Side-chain edits in a minibinder against a Pseudomonas tetratricopeptide repeat protein

The starting design is a helical minibinder of 86 residues that lies against a largely helical surface of a Pseudomonas tetratricopeptide repeat protein.

Target sequence: MACYPVDADIAAYNDLGFYFAEGGEQHLWAMQIYEKLLDLAPGRIPLQLNVADSLWALGQHDDAKSHYAIYRDAMLTKAPANRIPDRVQLRLK

Starting design: MSGDEFESLSKKDKKVVRMKRRNMIHLFRTAEDFLKEENIKLSKSELLDVMSKLNFKEIAALTEKEFKEQYPDEAVKEFLRKVLSQ

The predicted pose of the binder on its target:
């Protein structure tokens, strides 16, 4: 089945989720967007960090850790070497 | 975009991102106001699906002036009337 506007513009929808989460502190809204994106593009690295951050802010720390781990592992295998935010390692403990 | 990418932006570029954020948040607030006025119950996922008929990439590219000209509250509410009456 052909995908809808979300599939056609995954980066724009990621940014929309980020706008709700970081600027509006509306993490529940952000997660509605991110859940659709996770179905379509689970390998998108910035998405994993954004998902983890919103889950953490919602108090869902175990779920957040799963996504932080995915983000960390992806960043460690990418070339060139990348910065990993300190909160990722701290929250994975 | 992630929070770390945002923090690394220049002052000028952060200002552009904040403007885009304001426009998009306003767009969805207008939609929620319409639903309240009309006593329409939609989940956040359902509202997102309806609003996705708009081209978010094009809307995000608008300046604040262009956004106010093309997406005044009345235009957003009329869009919702048409889509939800189907």
């Amino acid at each position: 089945m052909a995908c809808y506007p979300v599939d056609a513009d995954i980066a724009a929808y990621n940014d929309l989720g980020f706008y709700f989460a970081e600027g509006g502190e509306q993490h529940l809204w952000a997660m509605q967007i991110y859940e659709k994106l996770l179905d379509l593009a689970p390998g998108r690295i910035p998405l994993q960090l954004n998902v983890a951050d919103s889950l953490w802010a919602l108090g869902q720390h175990d779920d957040a850790k799963s996504h932080y781990a995915i983000y960390r592992d992806a960043m460690l295998t990418k070339a060139p070497a990348n910065r990993i935010p300190d909160r990722v390692q701290l929250r994975l403990k | 975009m992630s929070g770390d990418e945002f923090e690394s932006l220049s002052k000028k570029d952060k200002k552009v991102v904040r403007m885009k954020r304001r426009n998009m948040i306003h767009l969805f607030r207008t939609a929620e106001d319409f639903l309240k006025e009309e006593n329409i119950k939609l989940s956040k996922s359902e509202l997102l699906d309806v609003m996705s008929k708009l081209n978010f990439k094009e809307i995000a590219a608008l300046t604040e002036k262009e956004f106010k000209e093309q997406y005044p509250d009345e235009a957003v509410k009329e869009f919702l009337r048409k889509v939800l009456s189907q």

The binder's N-terminus meets target D15, F18 and N50. Its second helix runs along target L16, Y19, F20 and W29, while its third and fourth reach target Y13, I33 and K36. All structures and binding effects described here are computed, and none was measured. Each candidate is compared with the working design, the best one so far.

The first candidate combines M1F and D49E. Binder M1 rests on target F18 and hydrogen-bonds through its backbone to target D15 and N50, while binder D49 forms a salt bridge with target K36. Predicted binding is much weaker. No reliable pose emerges, and the effects of the rigid ring and the longer acid cannot be separated.

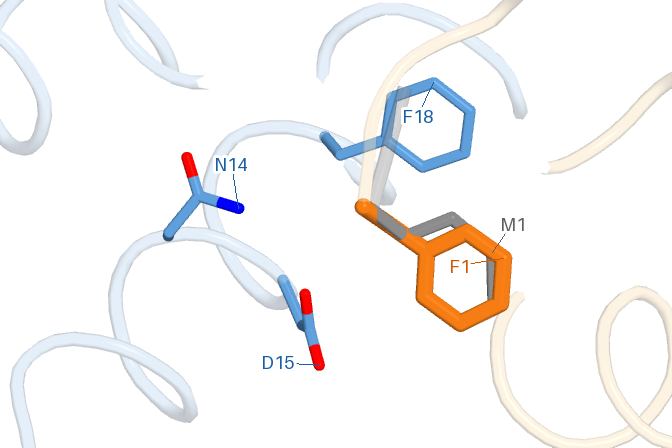
M1F beside target N14, D15 and F18, with the old side chain gray, the new one orange and target residues blue. Throughout, dashed lines are the polar contacts of just the one model drawn; a bond that most other predictions lack is treated as absent in the text.

L47Y replaces a third-helix leucine that touches target W29. The predicted effect is negative. The tyrosine still meets W29, but binder F28 no longer does, suggesting that the larger ring disturbs its neighbor's packing.

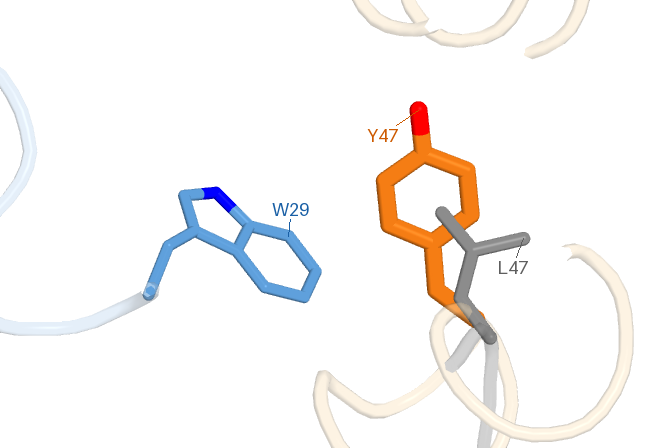
L47Y with target W29.

M1Q substitutes glutamine for the methionine lying against target F18. This candidate is predicted to bind worse. The glutamine keeps the earlier contacts and adds a backbone hydrogen bond to target N14, so contacts alone do not explain the result. An amide may suit the aromatic surface less well.

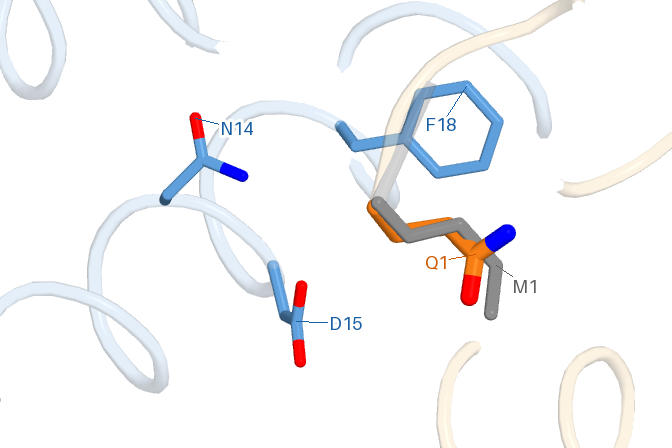
M1Q near target N14, D15 and F18.

L48Q alters a third-helix leucine seated against target I33 and K36. The calculation strongly disfavors it. The complex has no dependable pose, plausibly because a polar amide is costly to bury in this hydrophobic patch.

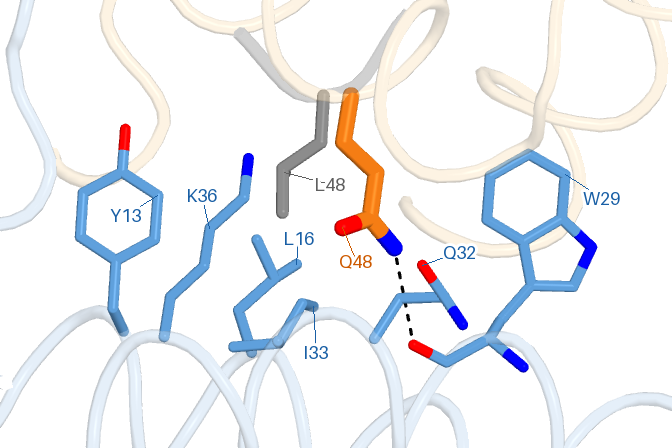
L48Q among target Y13, L16, W29, Q32, I33 and K36.

I25G and E32Y both fall in the second helix, where I25 touches target F20 and E32 hydrogen-bonds to target W29. Predicted affinity is far lower. The binder cannot be placed with confidence. Glycine removes packing and tends to destabilize helices, although the tyrosine could also be responsible.

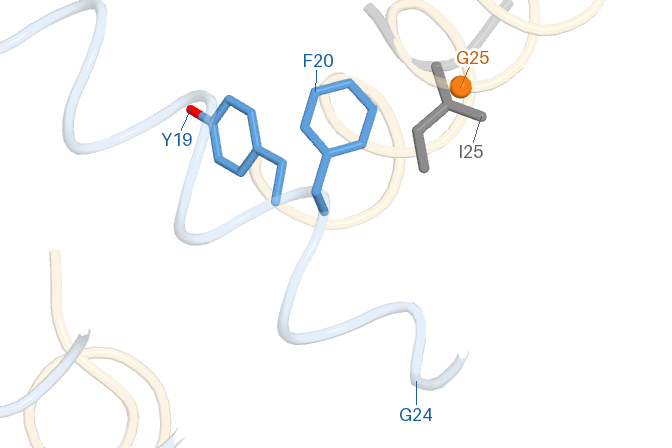
I25G with target Y19, F20 and G24.

R21M exchanges a second-helix arginine that lies against target Y19 and G23. Predicted binding is stronger, and the edit enters the working design. Methionine keeps those contacts and reaches target F18 and E22, probably because a flexible, uncharged chain fits well among the rings. Binder S2, G3 and D4 gain contacts with target P46, N50 and L49, respectively, although D4 loses its salt bridge to target R87 and binder S52 its hydrogen bond to target Y13.

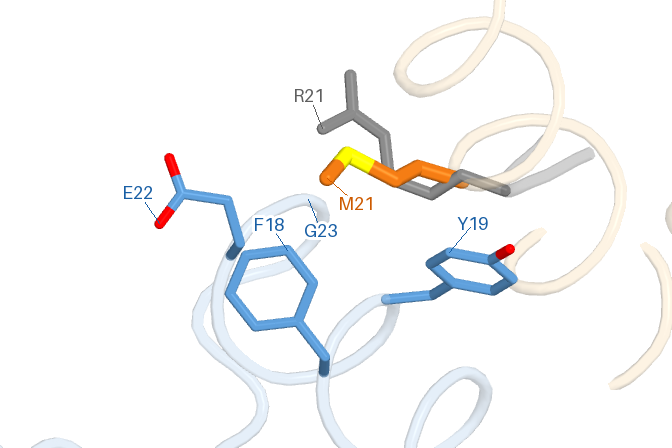
R21M beside target F18, Y19, E22 and G23.

K20M changes the neighboring lysine, which also leans on target Y19. Predicted affinity is essentially unchanged, and the lysine stays. Methionine makes the same contact, while the recently gained N-terminal contacts disappear. Either aliphatic chain seems adequate here.

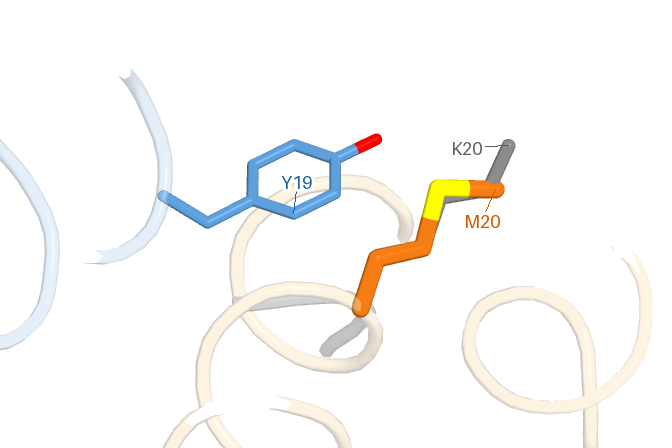
K20M with target Y19.

The next candidate pairs F28Q with F79Y. Binder F28 nestles among target L16, F20 and W29, whereas F79, in the sixth helix, has no lasting contact with the target. The pair is disfavored by the calculation. Glutamine retains W29 and hydrogen-bonds to target Q26 but leaves L16 and F20, and other contacts rearrange. Lost aromatic packing is the likelier cause, though Y79, still away from the interface, might affect the fold.

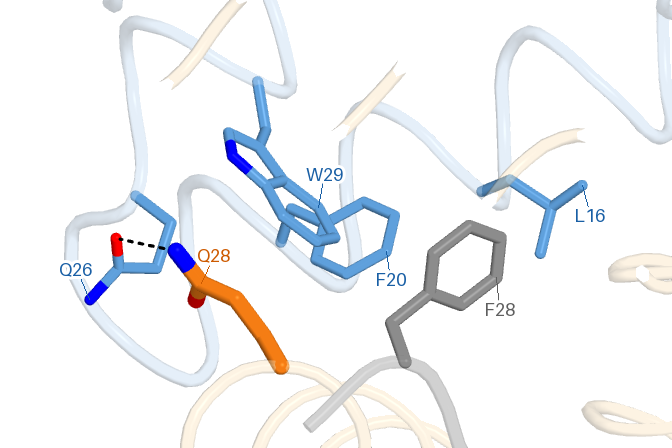
F28Q among target L16, F20, Q26 and W29.

F6D puts aspartate in place of a first-helix phenylalanine that contacts target F18 and E22. The predicted effect is strongly negative. No trustworthy pose is found. The edit removes a ring and introduces negative charge near E22, and both changes could be costly.

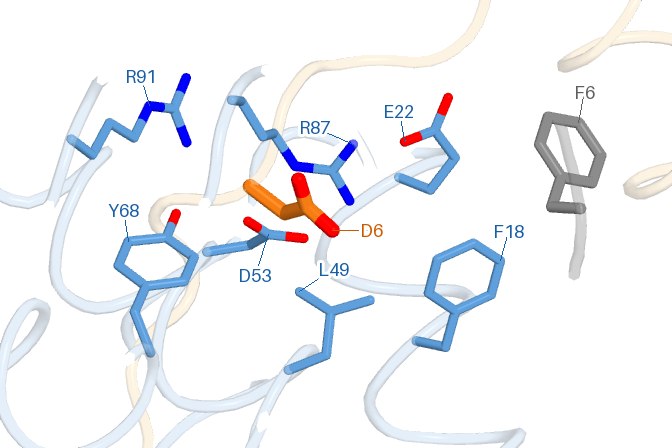
F6D laid onto the earlier design's pose, with target F18, E22, L49, D53, Y68, R87 and R91.

K44F replaces a third-helix lysine lying along target W29 and Q32. The candidate is predicted to bind better and becomes the working design. Phenylalanine keeps both partners and adds target F20, apparently extending the aromatic cluster. Binder E32 gives up its hydrogen bond to W29, and binder L47 its contact with that ring.

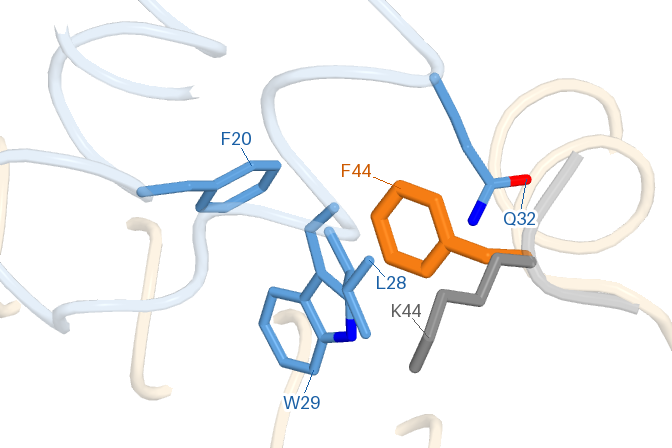
K44F with target F20, L28, W29 and Q32.

S2D and S52V arrive together. S2, in the N-terminal loop, touches target P46, and S52, in the third helix, only grazes target Y13 and residues near the target's N-terminus. Predicted affinity is higher, so both edits are kept. D2 reaches target L49 as well as P46, V52 settles against Y13, and binder D4 forms a salt bridge with target R83. Closer packing at either site could explain the gain.

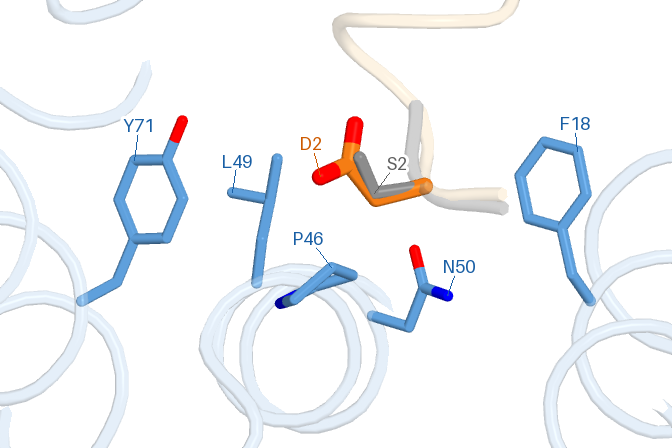
S2D near target F18, P46, L49, N50 and Y71.

M1A and E32T shorten the residues resting on target F18 and W29, respectively. Predicted binding is weaker. Alanine preserves the backbone hydrogen bonds but loses F18, threonine scarcely reaches W29, and several contacts of the binder's first helix lapse. Reduced coverage of the rings is a plausible cause, though neither edit is isolated.

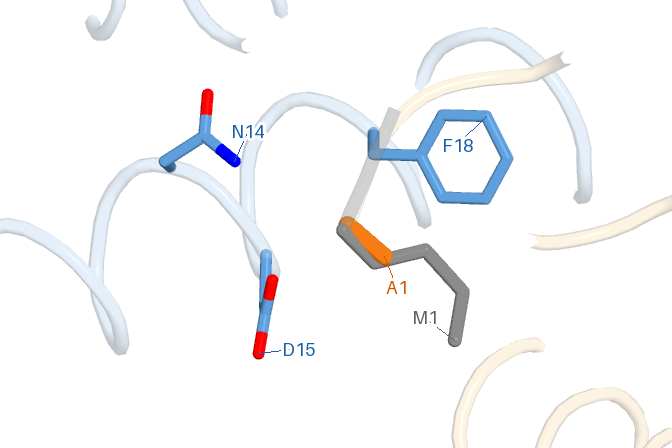
M1A beside target N14, D15 and F18.

Another candidate carries E7P and V52L. E7, in the first helix, forms a salt bridge with target R87, and V52 sits against target Y13. It is predicted to bind much worse. Leucine still touches Y13, but proline makes no stable target contact, and binder D4 and F6 lose target R83 and E22, respectively. Proline may distort the helix as well as removing the charge, although a cost from leucine cannot be excluded.

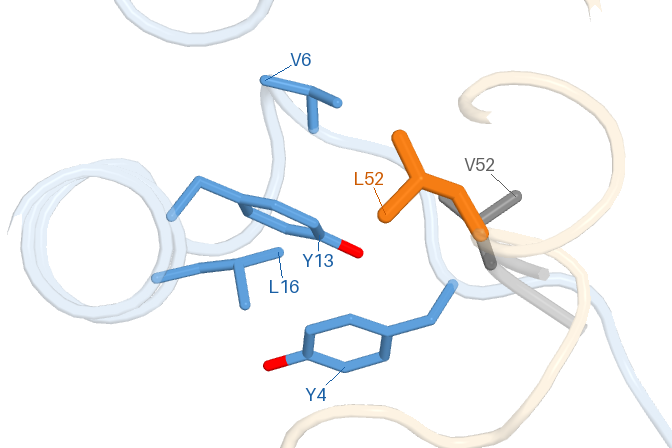
V52L with target Y4, V6, Y13 and L16.

D2S and L48A change the aspartate on target P46 and L49 and the leucine on target I33. The predicted effect is negative. Serine keeps only P46, alanine hardly reaches its patch, and binder F28 loses target W29. Both smaller side chains may leave surface poorly covered.

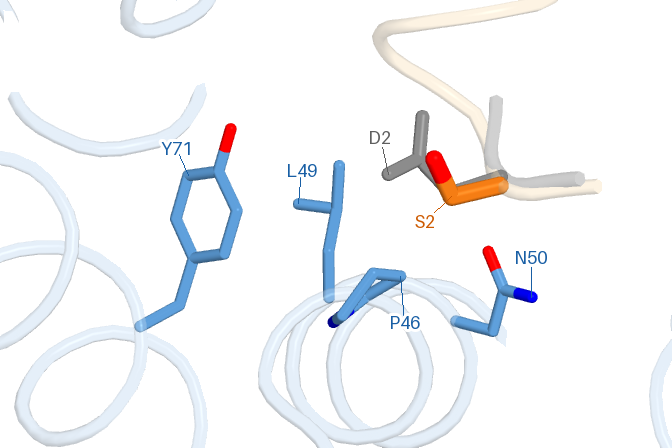
D2S near target P46, L49, N50 and Y71.

D4A is combined with I25M. Binder D4 pairs with target R83 and touches target P85, while binder I25 meets target F20, G23 and G24. The calculation favors this candidate, and both edits are carried forward. Alanine keeps P85 without the salt bridge, and methionine trades G23 for target W29. Its longer reach into the aromatic cluster may help, as may alanine's preference for helices.

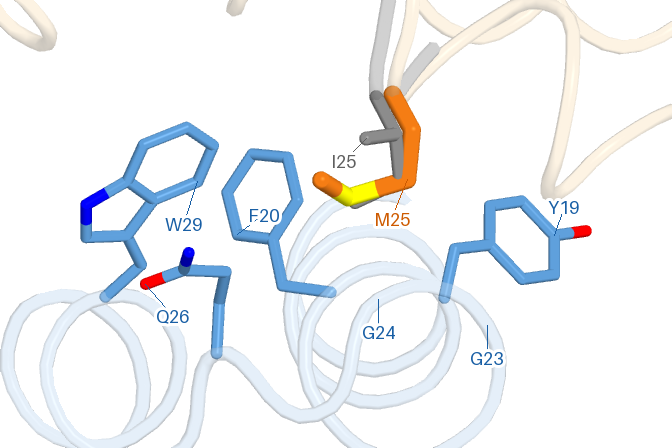
I25M among target Y19, F20, G23, G24, Q26 and W29.

D2A and F44A trim the residue on target P46 and L49 and the ring against target F20, W29 and Q32. Predicted affinity is far lower. Binder A2 keeps both partners, but A44 retains only W29, and binder M25 loses that tryptophan. This points to the missing phenylalanine, without excluding a role for the aspartate's charge.

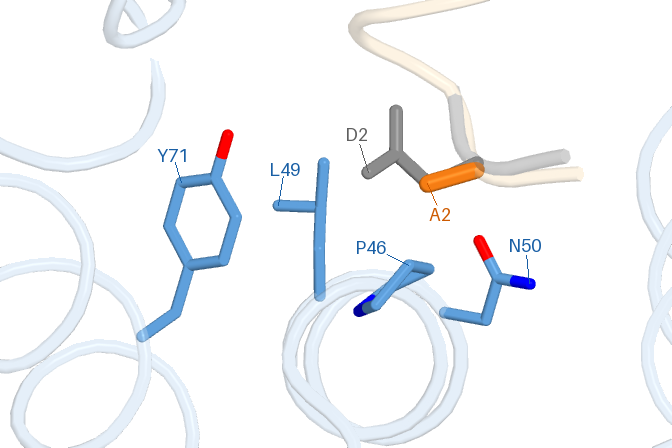
D2A with target P46, L49, N50 and Y71.

The best design overall carries S2D, D4A, R21M, I25M, K44F and S52V. It is predicted to bind far better than the starting design, and its modelled interface is confident.

Final design: MDGAEFESLSKKDKKVVRMKMRNMMHLFRTAEDFLKEENIKLSFSELLDVMVKLNFKEIAALTEKEFKEQYPDEAVKEFLRKVLSQ

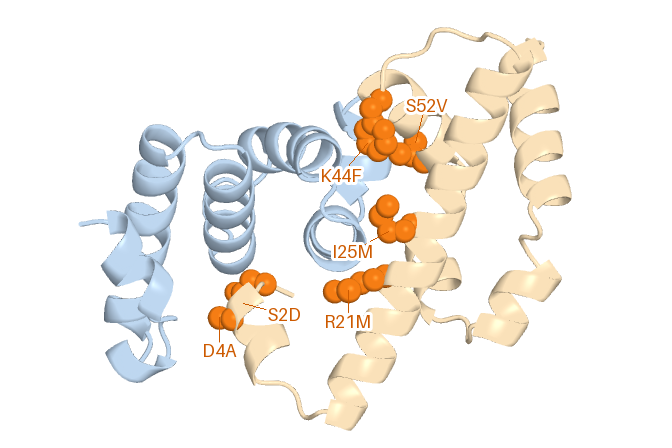
The whole final complex, with the target pale blue, the binder pale orange and side chains that differ from the start as orange spheres.

Against this target, the predictions favor well-fitted nonpolar side chains over its aromatic surface. Target F20 and W29 are best covered by phenylalanine at binder position 44, alongside F28 and M25. Around target F18 and Y19, the preferred binder residues are M1, F6 and M21, supported by M24, while position 20 accepts lysine or methionine. Binder L48 suits target I33, and V52 and F56 cover target Y13.

Polar contacts border this core. The binder's N-terminal backbone hydrogen-bonds to target N14, D15 and N50, and binder E7, R18 and D49 pair with target R87, E22 and K36, respectively. The favored design also has aspartate at position 2 and alanine at position 4, though the support for these, as for M25 and V52, comes from paired edits.

The calculations argue against the polar replacements tried at binder positions 1, 6 and 48, and against tyrosine at 47. With less certainty, they also disfavor glutamine at 28, alanine at 1, 44 or 48, and glycine or proline at helical positions 25 and 7, respectively.